Sequence variants of a minibinder against GTPase IMAP family member 8

The target was GTPase IMAP family member 8 from Percomorphaceae: MMKTEETEQLTDVSEPVKPEVRIVLLGRSRAGKSASGNTILSNDDAFDTPQRTEKCQKVTGNFGGQNVVVVDTPGLFNIKLREDDVVTEIKESISSAYPGPHMFLLVVSVDDKFTEEQQETVKIIQRTFGKNTMTYTMVLFTYGEELKKKKTTIEQFIGKSSKLQDLIVQCEWKYHVFDNEHGSPNQVTDLLQKINRRIDLTGSHYTMEMLKEAEKALQQPQQQVPDAWLGI

The starting design was a 78-residue minibinder: MKLSELSEEEKKKLFFRTVDNLYDNYKDDKEGGIILIKMFVKTDLFKAVYGKYRKESKDHLKKLNEDFADNFLKVVKQ

Predicted starting complex, target first:
Amino acid sequence: MMKTEETEQLTDVSEPVKPEVRIVLLGRSRAGKSASGNTILSNDDAFDTPQRTEKCQKVTGNFGGQNVVVVDTPGLFNIKLREDDVVTEIKESISSAYPGPHMFLLVVSVDDKFTEEQQETVKIIQRTFGKNTMTYTMVLFTYGEELKKKKTTIEQFIGKSSKLQDLIVQCEWKYHVFDNEHGSPNQVTDLLQKINRRIDLTGSHYTMEMLKEAEKALQQPQQQVPDAWLGI
Amino acid sequence: MKLSELSEEEKKKLFFRTVDNLYDNYKDDKEGGIILIKMFVKTDLFKAVYGKYRKESKDHLKKLNEDFADNFLKVVKQ
Repeated sequence: MMKTEETEQLTDVSEPVKPEVRIVLLGRSRAGKSASGNTILSNDDAFDTPQRTEKCQKVTGNFGGQNVVVVDTPGLFNIKLREDDVVTEIKESISSAYPGPHMFLLVVSVDDKFTEEQQETVKIIQRTFGKNTMTYTMVLFTYGEELKKKKTTIEQFIGKSSKLQDLIVQCEWKYHVFDNEHGSPNQVTDLLQKINRRIDLTGSHYTMEMLKEAEKALQQPQQQVPDAWLGI
Repeated sequence: MKLSELSEEEKKKLFFRTVDNLYDNYKDDKEGGIILIKMFVKTDLFKAVYGKYRKESKDHLKKLNEDFADNFLKVVKQ
């Protein structure tokens, strides 16, 4: 059968390329943060998964025609690093993801209970980035294969901890689950779709101006940003 | 910041953003999404906003998706 030259493809223009998405990975040490970055980038060697991250590391990849910037950060509660040094370096992630991240992925392992250290990680991040933090934060649960072993769902896992429920409430019910070992390729597609939809809903990204506001708020006694939000 | 420290406008915006995010989760997994709706209706945010803006909330739910709105409202009535 023949198609005439008049039916020649006038649409060899690819679909409109989605703007790049910029992701900053946050979390405590050993929660699977760097491994999650590798999963997003489809590159097991993008970030060094034996822990040692003392500086932000930025890697750019491409997923389905969309440029994806991932910035990995030092983990909180790394016994070899001072908290102040980790916080200072985490702030540098905003510049590393210039002009600012579209989404913080707060990495939380389902392999552990939602511990006091993980709860304090959230508080430190909120104090660091201020009142706009949770609008731009999605919880990324790692070790999703443990849910299958326990014959439970992520929603049932969330339901077992009031503090984890509080976190999910604060993140406006933004979460996703990764299995970094044997997960479906669809898990990254699904994550990026969620992030892109949330970018469409907010129309913005976290900015250097928001960071400067957060820093000013910490300088004002009695008006520090918000332990109160953690208690919703 | 405590819920009581938010203005009425801030509470309303937070409520509707949350509803939009709940719909995104619902689209991915209907049964999981219904569990999340059950959690949401128990929150102080839902209790503070839904009744005051009931008509607007129902209109918003239907605008997102008819099936989601039906299941959301079924949970609210329980």

All structures and binding outcomes described here were predicted by computer, and none was measured in an experiment.

Step 1. The mutation p.Thr18Asn was predicted to boost binding greatly and gave the new working design. In the binder's first helix, Thr18 had rested against the target's Trp173. Asparagine kept that contact and added a hydrogen bond to the same tryptophan, while binder Thr43 came to lie against target Val169. The added contacts may have helped, as may the removal of threonine, whose side chain branches next to the backbone and can fit awkwardly in a helix.

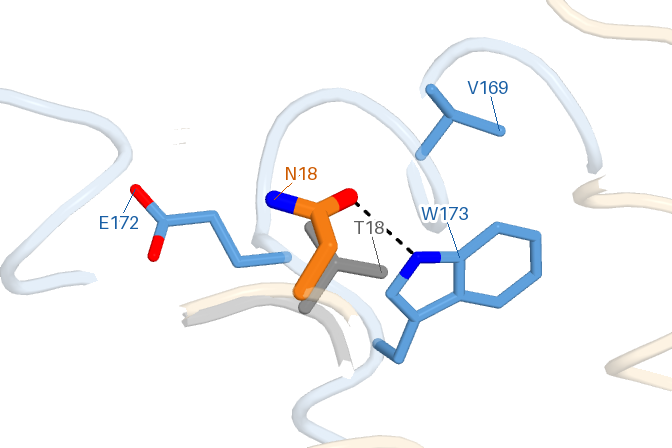
The p.Thr18Asn site, with the old side chain in gray, the new one in orange, and target residues Val169, Glu172 and Trp173 in blue. In every panel, a dashed line is a polar contact in that particular model; the text follows the consensus of the predictions, so the two can differ.

Step 2. With p.Leu36Val, in the second helix, the binder ranked lower than the working design. Leucine had reached the target's Glu155, Trp173 and Tyr175, whereas valine met only the aromatic pair. Valine is also hydrophobic, but it branches at the beta carbon, and that shape may have suited this helical position poorly. Leucine stayed.

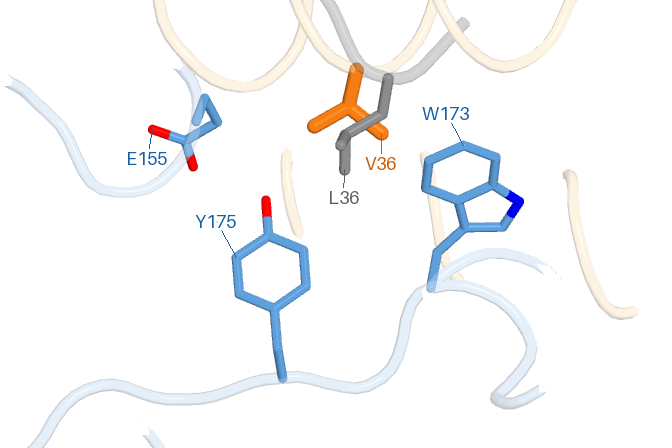
The p.Leu36Val site beside target residues Glu155, Trp173 and Tyr175.

Step 3. A variant carrying p.Asn21Ile was predicted to bind more weakly and was set aside. From the first helix, Asn21 had hydrogen-bonded to the target's Glu172 backbone and to its Arg198. Isoleucine lay against target Glu172 and Trp173, but its hydrocarbon side chain could form neither bond. Binder Leu14 also lost touch with Glu172. Nonpolar contact seemed a poor substitute for the amide's hydrogen bonding.

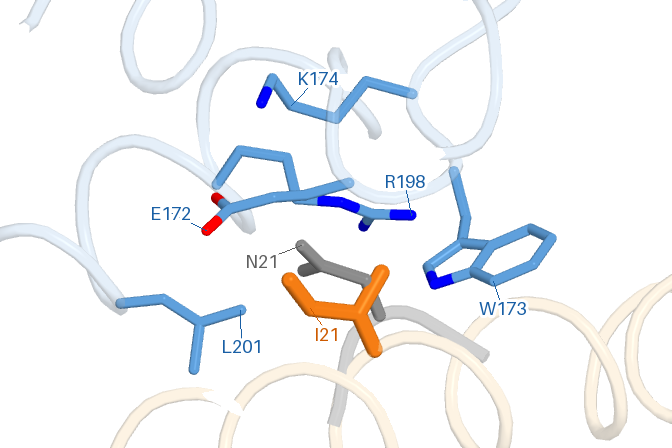
A view of p.Asn21Ile with the target's Glu172, Trp173, Lys174, Arg198 and Leu201.

Step 4. One helical turn further along, p.Asn25Thr ranked lower and was dropped. Asn25 had made a hydrogen bond to the backbone of target Trp173, while threonine only grazed that residue and the target's Glu155 and Tyr175. Threonine can form hydrogen bonds too, but its hydroxyl sits closer to its own backbone and probably could not span the gap.

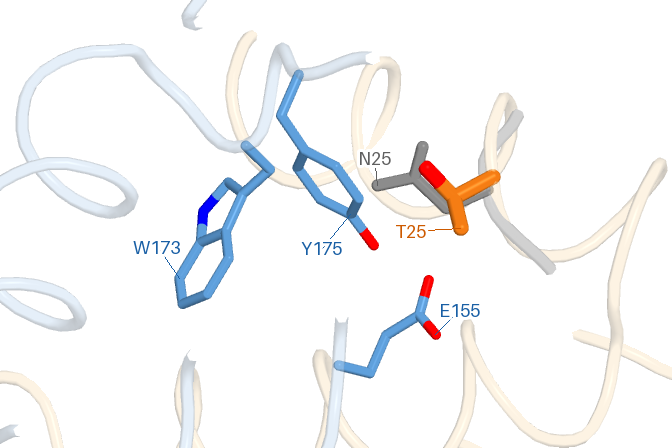
Target residues Glu155, Trp173 and Tyr175 around the binder's p.Asn25Thr.

Step 5. The first-helix mutation p.Arg17Val was predicted to diminish binding. Arginine had lain along the target's Glu172 and formed a salt bridge with its carboxylate. The short, uncharged valine hardly reached that glutamate. Binder Asn21 gained a contact with target Trp173, but this apparently did not make up for the lost charge pair, and Arg17 was retained.

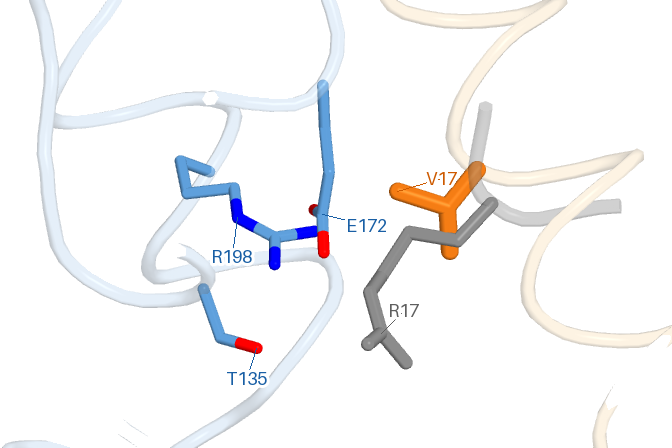
The p.Arg17Val site with target residues Thr135, Glu172 and Arg198.

Step 6. Back in the second helix, p.Leu36Ala ranked higher and entered the working design. Of leucine's target partners, Glu155, Trp173 and Tyr175, alanine kept only the tryptophan. Meanwhile binder Asn18 traded its hydrogen bond to the Trp173 side chain for one to the backbone of target Val169 and settled against Val169 and Glu172, as binder Leu14 left Glu172. Alanine is small and strongly favors helices, so it may have let the binder seat itself more comfortably. That would also explain why shortening leucine to the branched valine had not helped.

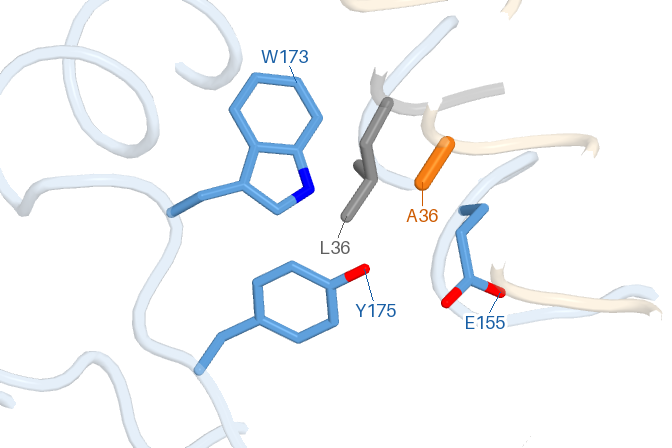
A close-up of p.Leu36Ala and the target's Glu155, Trp173 and Tyr175.

Step 7. Introducing p.Met39Lys gave a binder predicted to bind far more weakly, so methionine stayed. From the second helix, Met39 had nestled among target Glu155, Ile158, Gln165 and Trp173. Lysine made only glancing contact with Glu155, Gly159 and Gln165, and binder Asn18 lost a hydrogen bond to the Trp173 backbone. The two side chains are similar in length, but a charged tip that prefers water was probably ill suited to the nonpolar surfaces of Ile158 and Trp173.

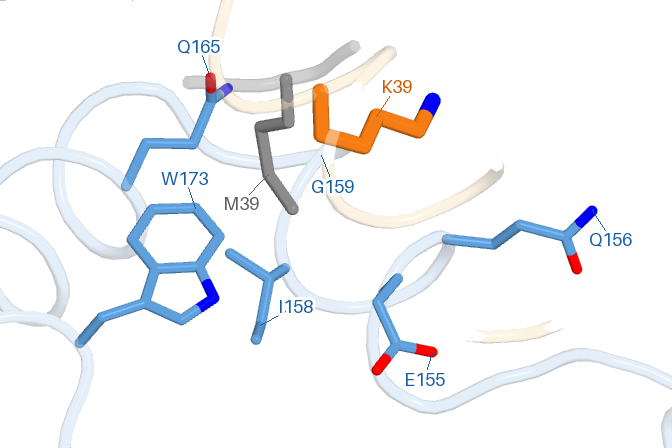
The p.Met39Lys site among target residues Glu155, Gln156, Ile158, Gly159, Gln165 and Trp173.

Step 8. The p.Asn25Met variant ranked lower and was not kept. Methionine leaned on the target's Tyr175 but gave up asparagine's hydrogen bond to the target's Trp173 backbone. A close approach between the negative charges of binder Asp29 and target Glu155 also disappeared, without rescuing the variant. Together with the threonine result, this suggested that position 25 needed a polar group at the right distance.

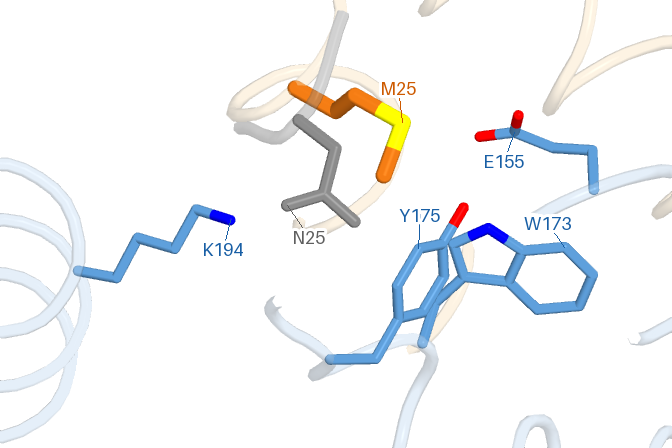
A view of p.Asn25Met with target residues Glu155, Trp173, Tyr175 and Lys194.

Step 9. Predicted binding was essentially unchanged by p.Asn18Ser, and the working design kept asparagine. Asn18 had hydrogen-bonded to the backbones of target Val169 and Trp173, whereas serine merely brushed Glu172 and Trp173. Binder Thr43 and Leu45 also came away from Val169. In return, binder Leu14 regained Glu172, and binder Asn25 formed a hydrogen bond to target Tyr175. These changes may have balanced out, or the gain in step 1 may have owed more to removing threonine than to any particular asparagine bond.

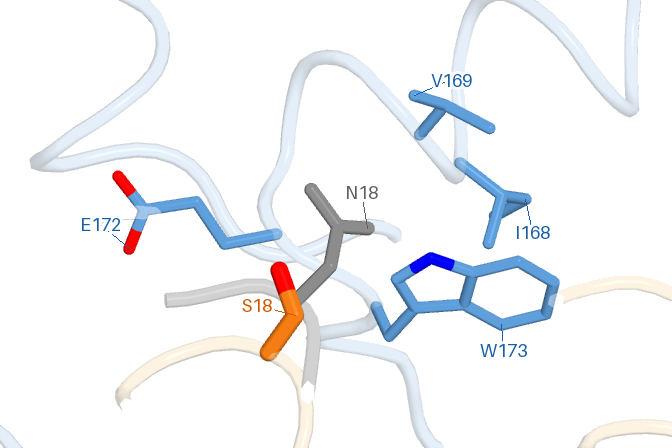
The target's Ile168, Val169, Glu172 and Trp173 around p.Asn18Ser.

Step 10. At the end of the first helix, p.Asp28Ile was predicted to boost binding and was carried forward. Asp28 had formed a salt bridge with target Arg197 in the working design, and isoleucine instead rested against target Asp190 and Lys194. Charged residues have hydrocarbon portions too, and a neutral side chain could plausibly use them without being repelled by Asp190. Shifts elsewhere may have contributed: binder Asn25 gained a hydrogen bond to target Tyr175 and binder Leu14 returned to target Glu172, although binder Asn18 let go of target Val169.

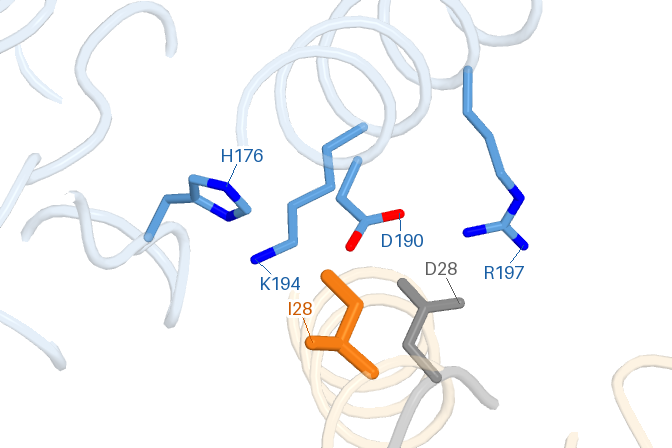
The p.Asp28Ile site beside target residues His176, Asp190, Lys194 and Arg197.

Step 11. At the same position, p.Ile28Glu ranked far lower, leaving isoleucine in place. Glutamate formed a salt bridge with the target's Lys194, but it also brought its negative charge close to the target's Asp190 and lost isoleucine's snug contact with both. The repulsion and lost packing likely outweighed the new charge pair.

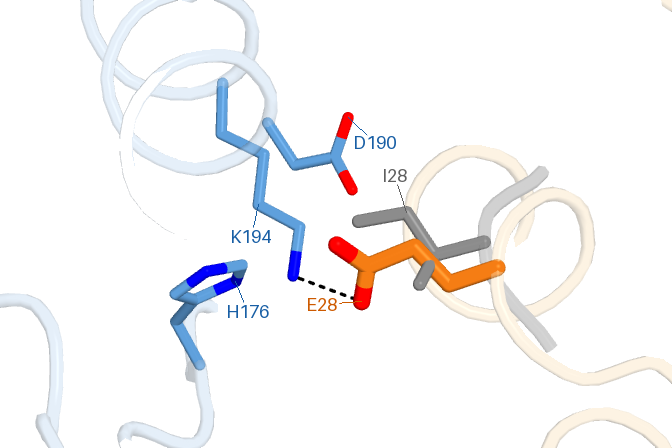
A close-up of p.Ile28Glu with the target's His176, Asp190 and Lys194.

Step 12. The second-helix mutation p.Phe40Tyr ranked about level with the working design and was not adopted. Both rings lay against target Trp173. Tyrosine's extra hydroxyl made no new bond to the target, which suggested that the ring was doing the work.

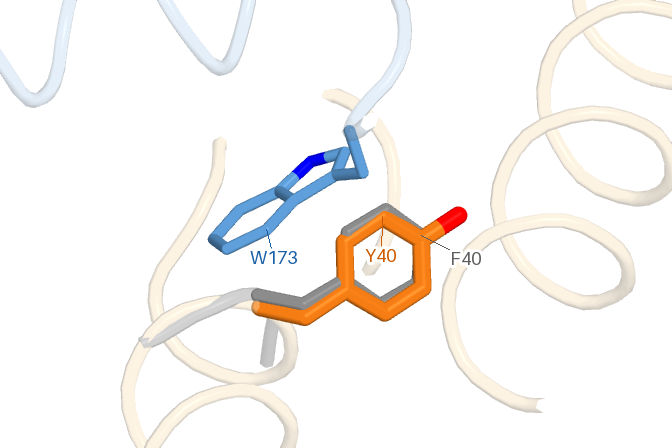
The p.Phe40Tyr site next to target Trp173.

Step 13. With p.Asn21Asp, the binder was predicted to bind much more weakly, and the mutation was discarded. Asn21 had hydrogen-bonded to the target's Glu172 backbone and touched its Trp173 and Lys174. Aspartate only skimmed target Arg197, and the binder shifted on the surface. Binder Arg17 lost its salt bridge to Glu172 and ended up near the like-charged Arg197, while binder Leu14 moved to target Leu201. Aspartate has nearly the shape of asparagine but cannot donate a hydrogen bond to a backbone carbonyl, a likely reason for the disruption.

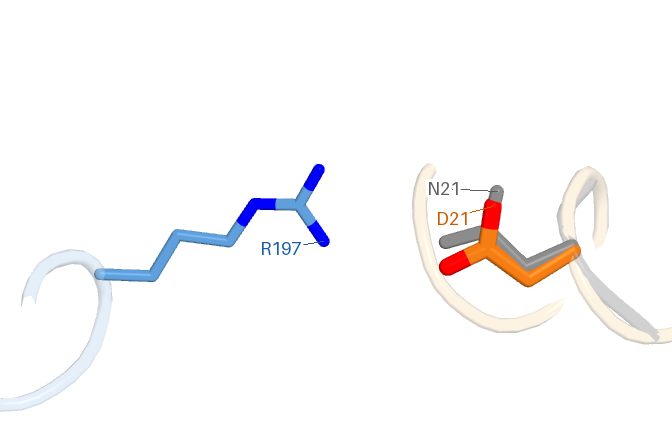
The p.Asn21Asp site and target Arg197, with the previous binder superimposed on the new pose.

Step 14. Swapping rings through p.Phe40Trp made no appreciable difference to the ranking, so phenylalanine remained. The larger ring still met target Trp173. Binder Asn18 lost its contact with that residue, and binder Lys27 no longer sat close to the positive charge of target Arg197. Position 40 appeared to accept each aromatic side chain tried, with no reward for extra size.

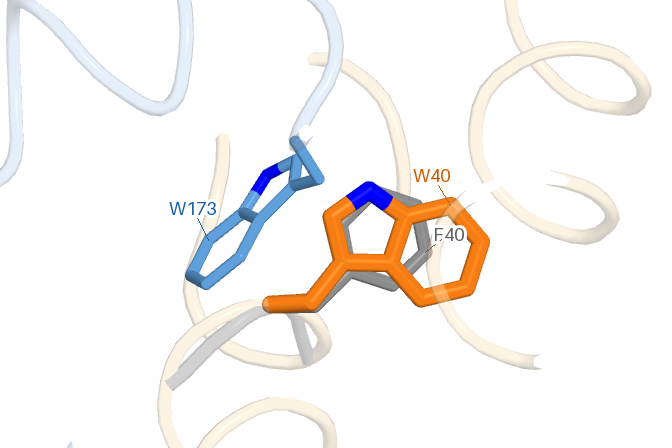
A view of p.Phe40Trp with the target's Trp173.

Step 15. The mutation p.Asn21Arg was predicted to diminish binding sharply and was left out. Arginine lay against target Glu172, but asparagine's hydrogen bond to that residue's backbone was gone, as were its contacts with target Trp173 and Lys174. The binder as a whole docked differently. Arginine can donate hydrogen bonds, yet it was probably too long for the space that the compact amide had occupied.

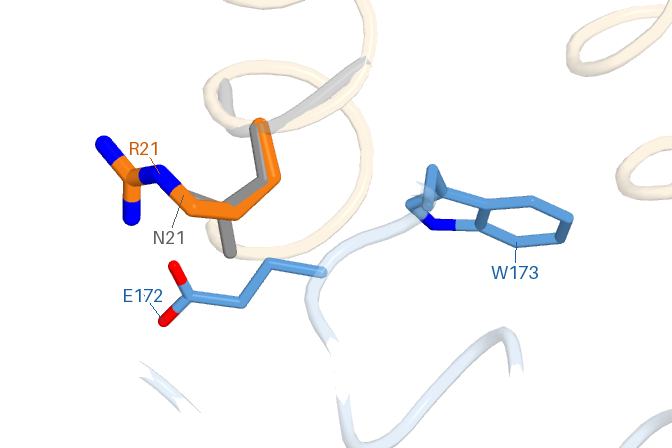
The p.Asn21Arg site with target Glu172 and Trp173, and the previous binder overlaid on the new pose.

Step 16. Trimming the side chain with p.Ile28Val left predicted binding much as it was, and isoleucine was kept. Valine held the contact with target Asp190 but not the one with Lys194, while binder Asp20 gained a contact with target Leu201. Being neutral and nonpolar seemed to matter more here than exact length.

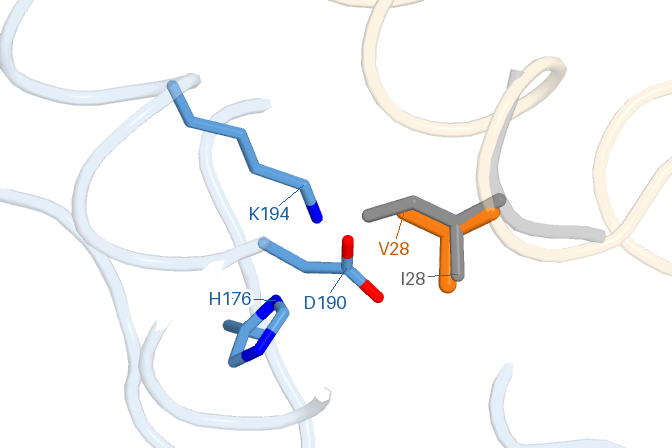
Target residues His176, Asp190 and Lys194 around p.Ile28Val.

The best design overall carried p.Thr18Asn + p.Asp28Ile + p.Leu36Ala. It ranked far higher than the start, and its interface was predicted with confidence.

Its sequence was: MKLSELSEEEKKKLFFRNVDNLYDNYKIDKEGGIIAIKMFVKTDLFKAVYGKYRKESKDHLKKLNEDFADNFLKVVKQ

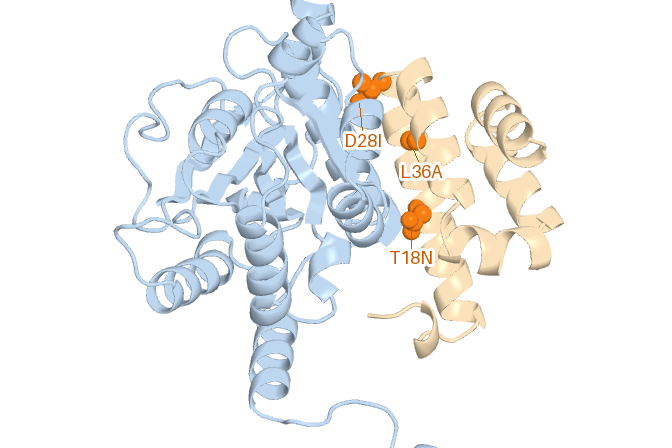
The whole final complex, with the target in pale blue, the binder in pale orange, and side chains that differ from the start as orange spheres.

Taken together, the predictions favored a binder that surrounded the target's Trp173 with mostly nonpolar side chains and hydrogen-bonded to the backbone there. Binder Leu22, Ala36, Met39 and Phe40 supplied the nonpolar surface. Position 36 did best with alanine, position 39 strongly preferred methionine to lysine, and position 40 accepted phenylalanine, tyrosine or tryptophan.

Along the binder's first helix, the predictions favored asparagine at positions 21 and 25, bonded to the backbones of target Glu172 and Trp173 respectively. Every replacement tried at either position ranked lower. They also favored arginine at position 17 to pair with Glu172, a small polar residue such as asparagine or serine at 18, and a nonpolar isoleucine or valine at 28.

The predicted liabilities were a charge at binder position 21 or 39, an acidic side chain at 28 near target Asp190, and the beta-branched residues tried at 17, 18, 21, 25 and 36.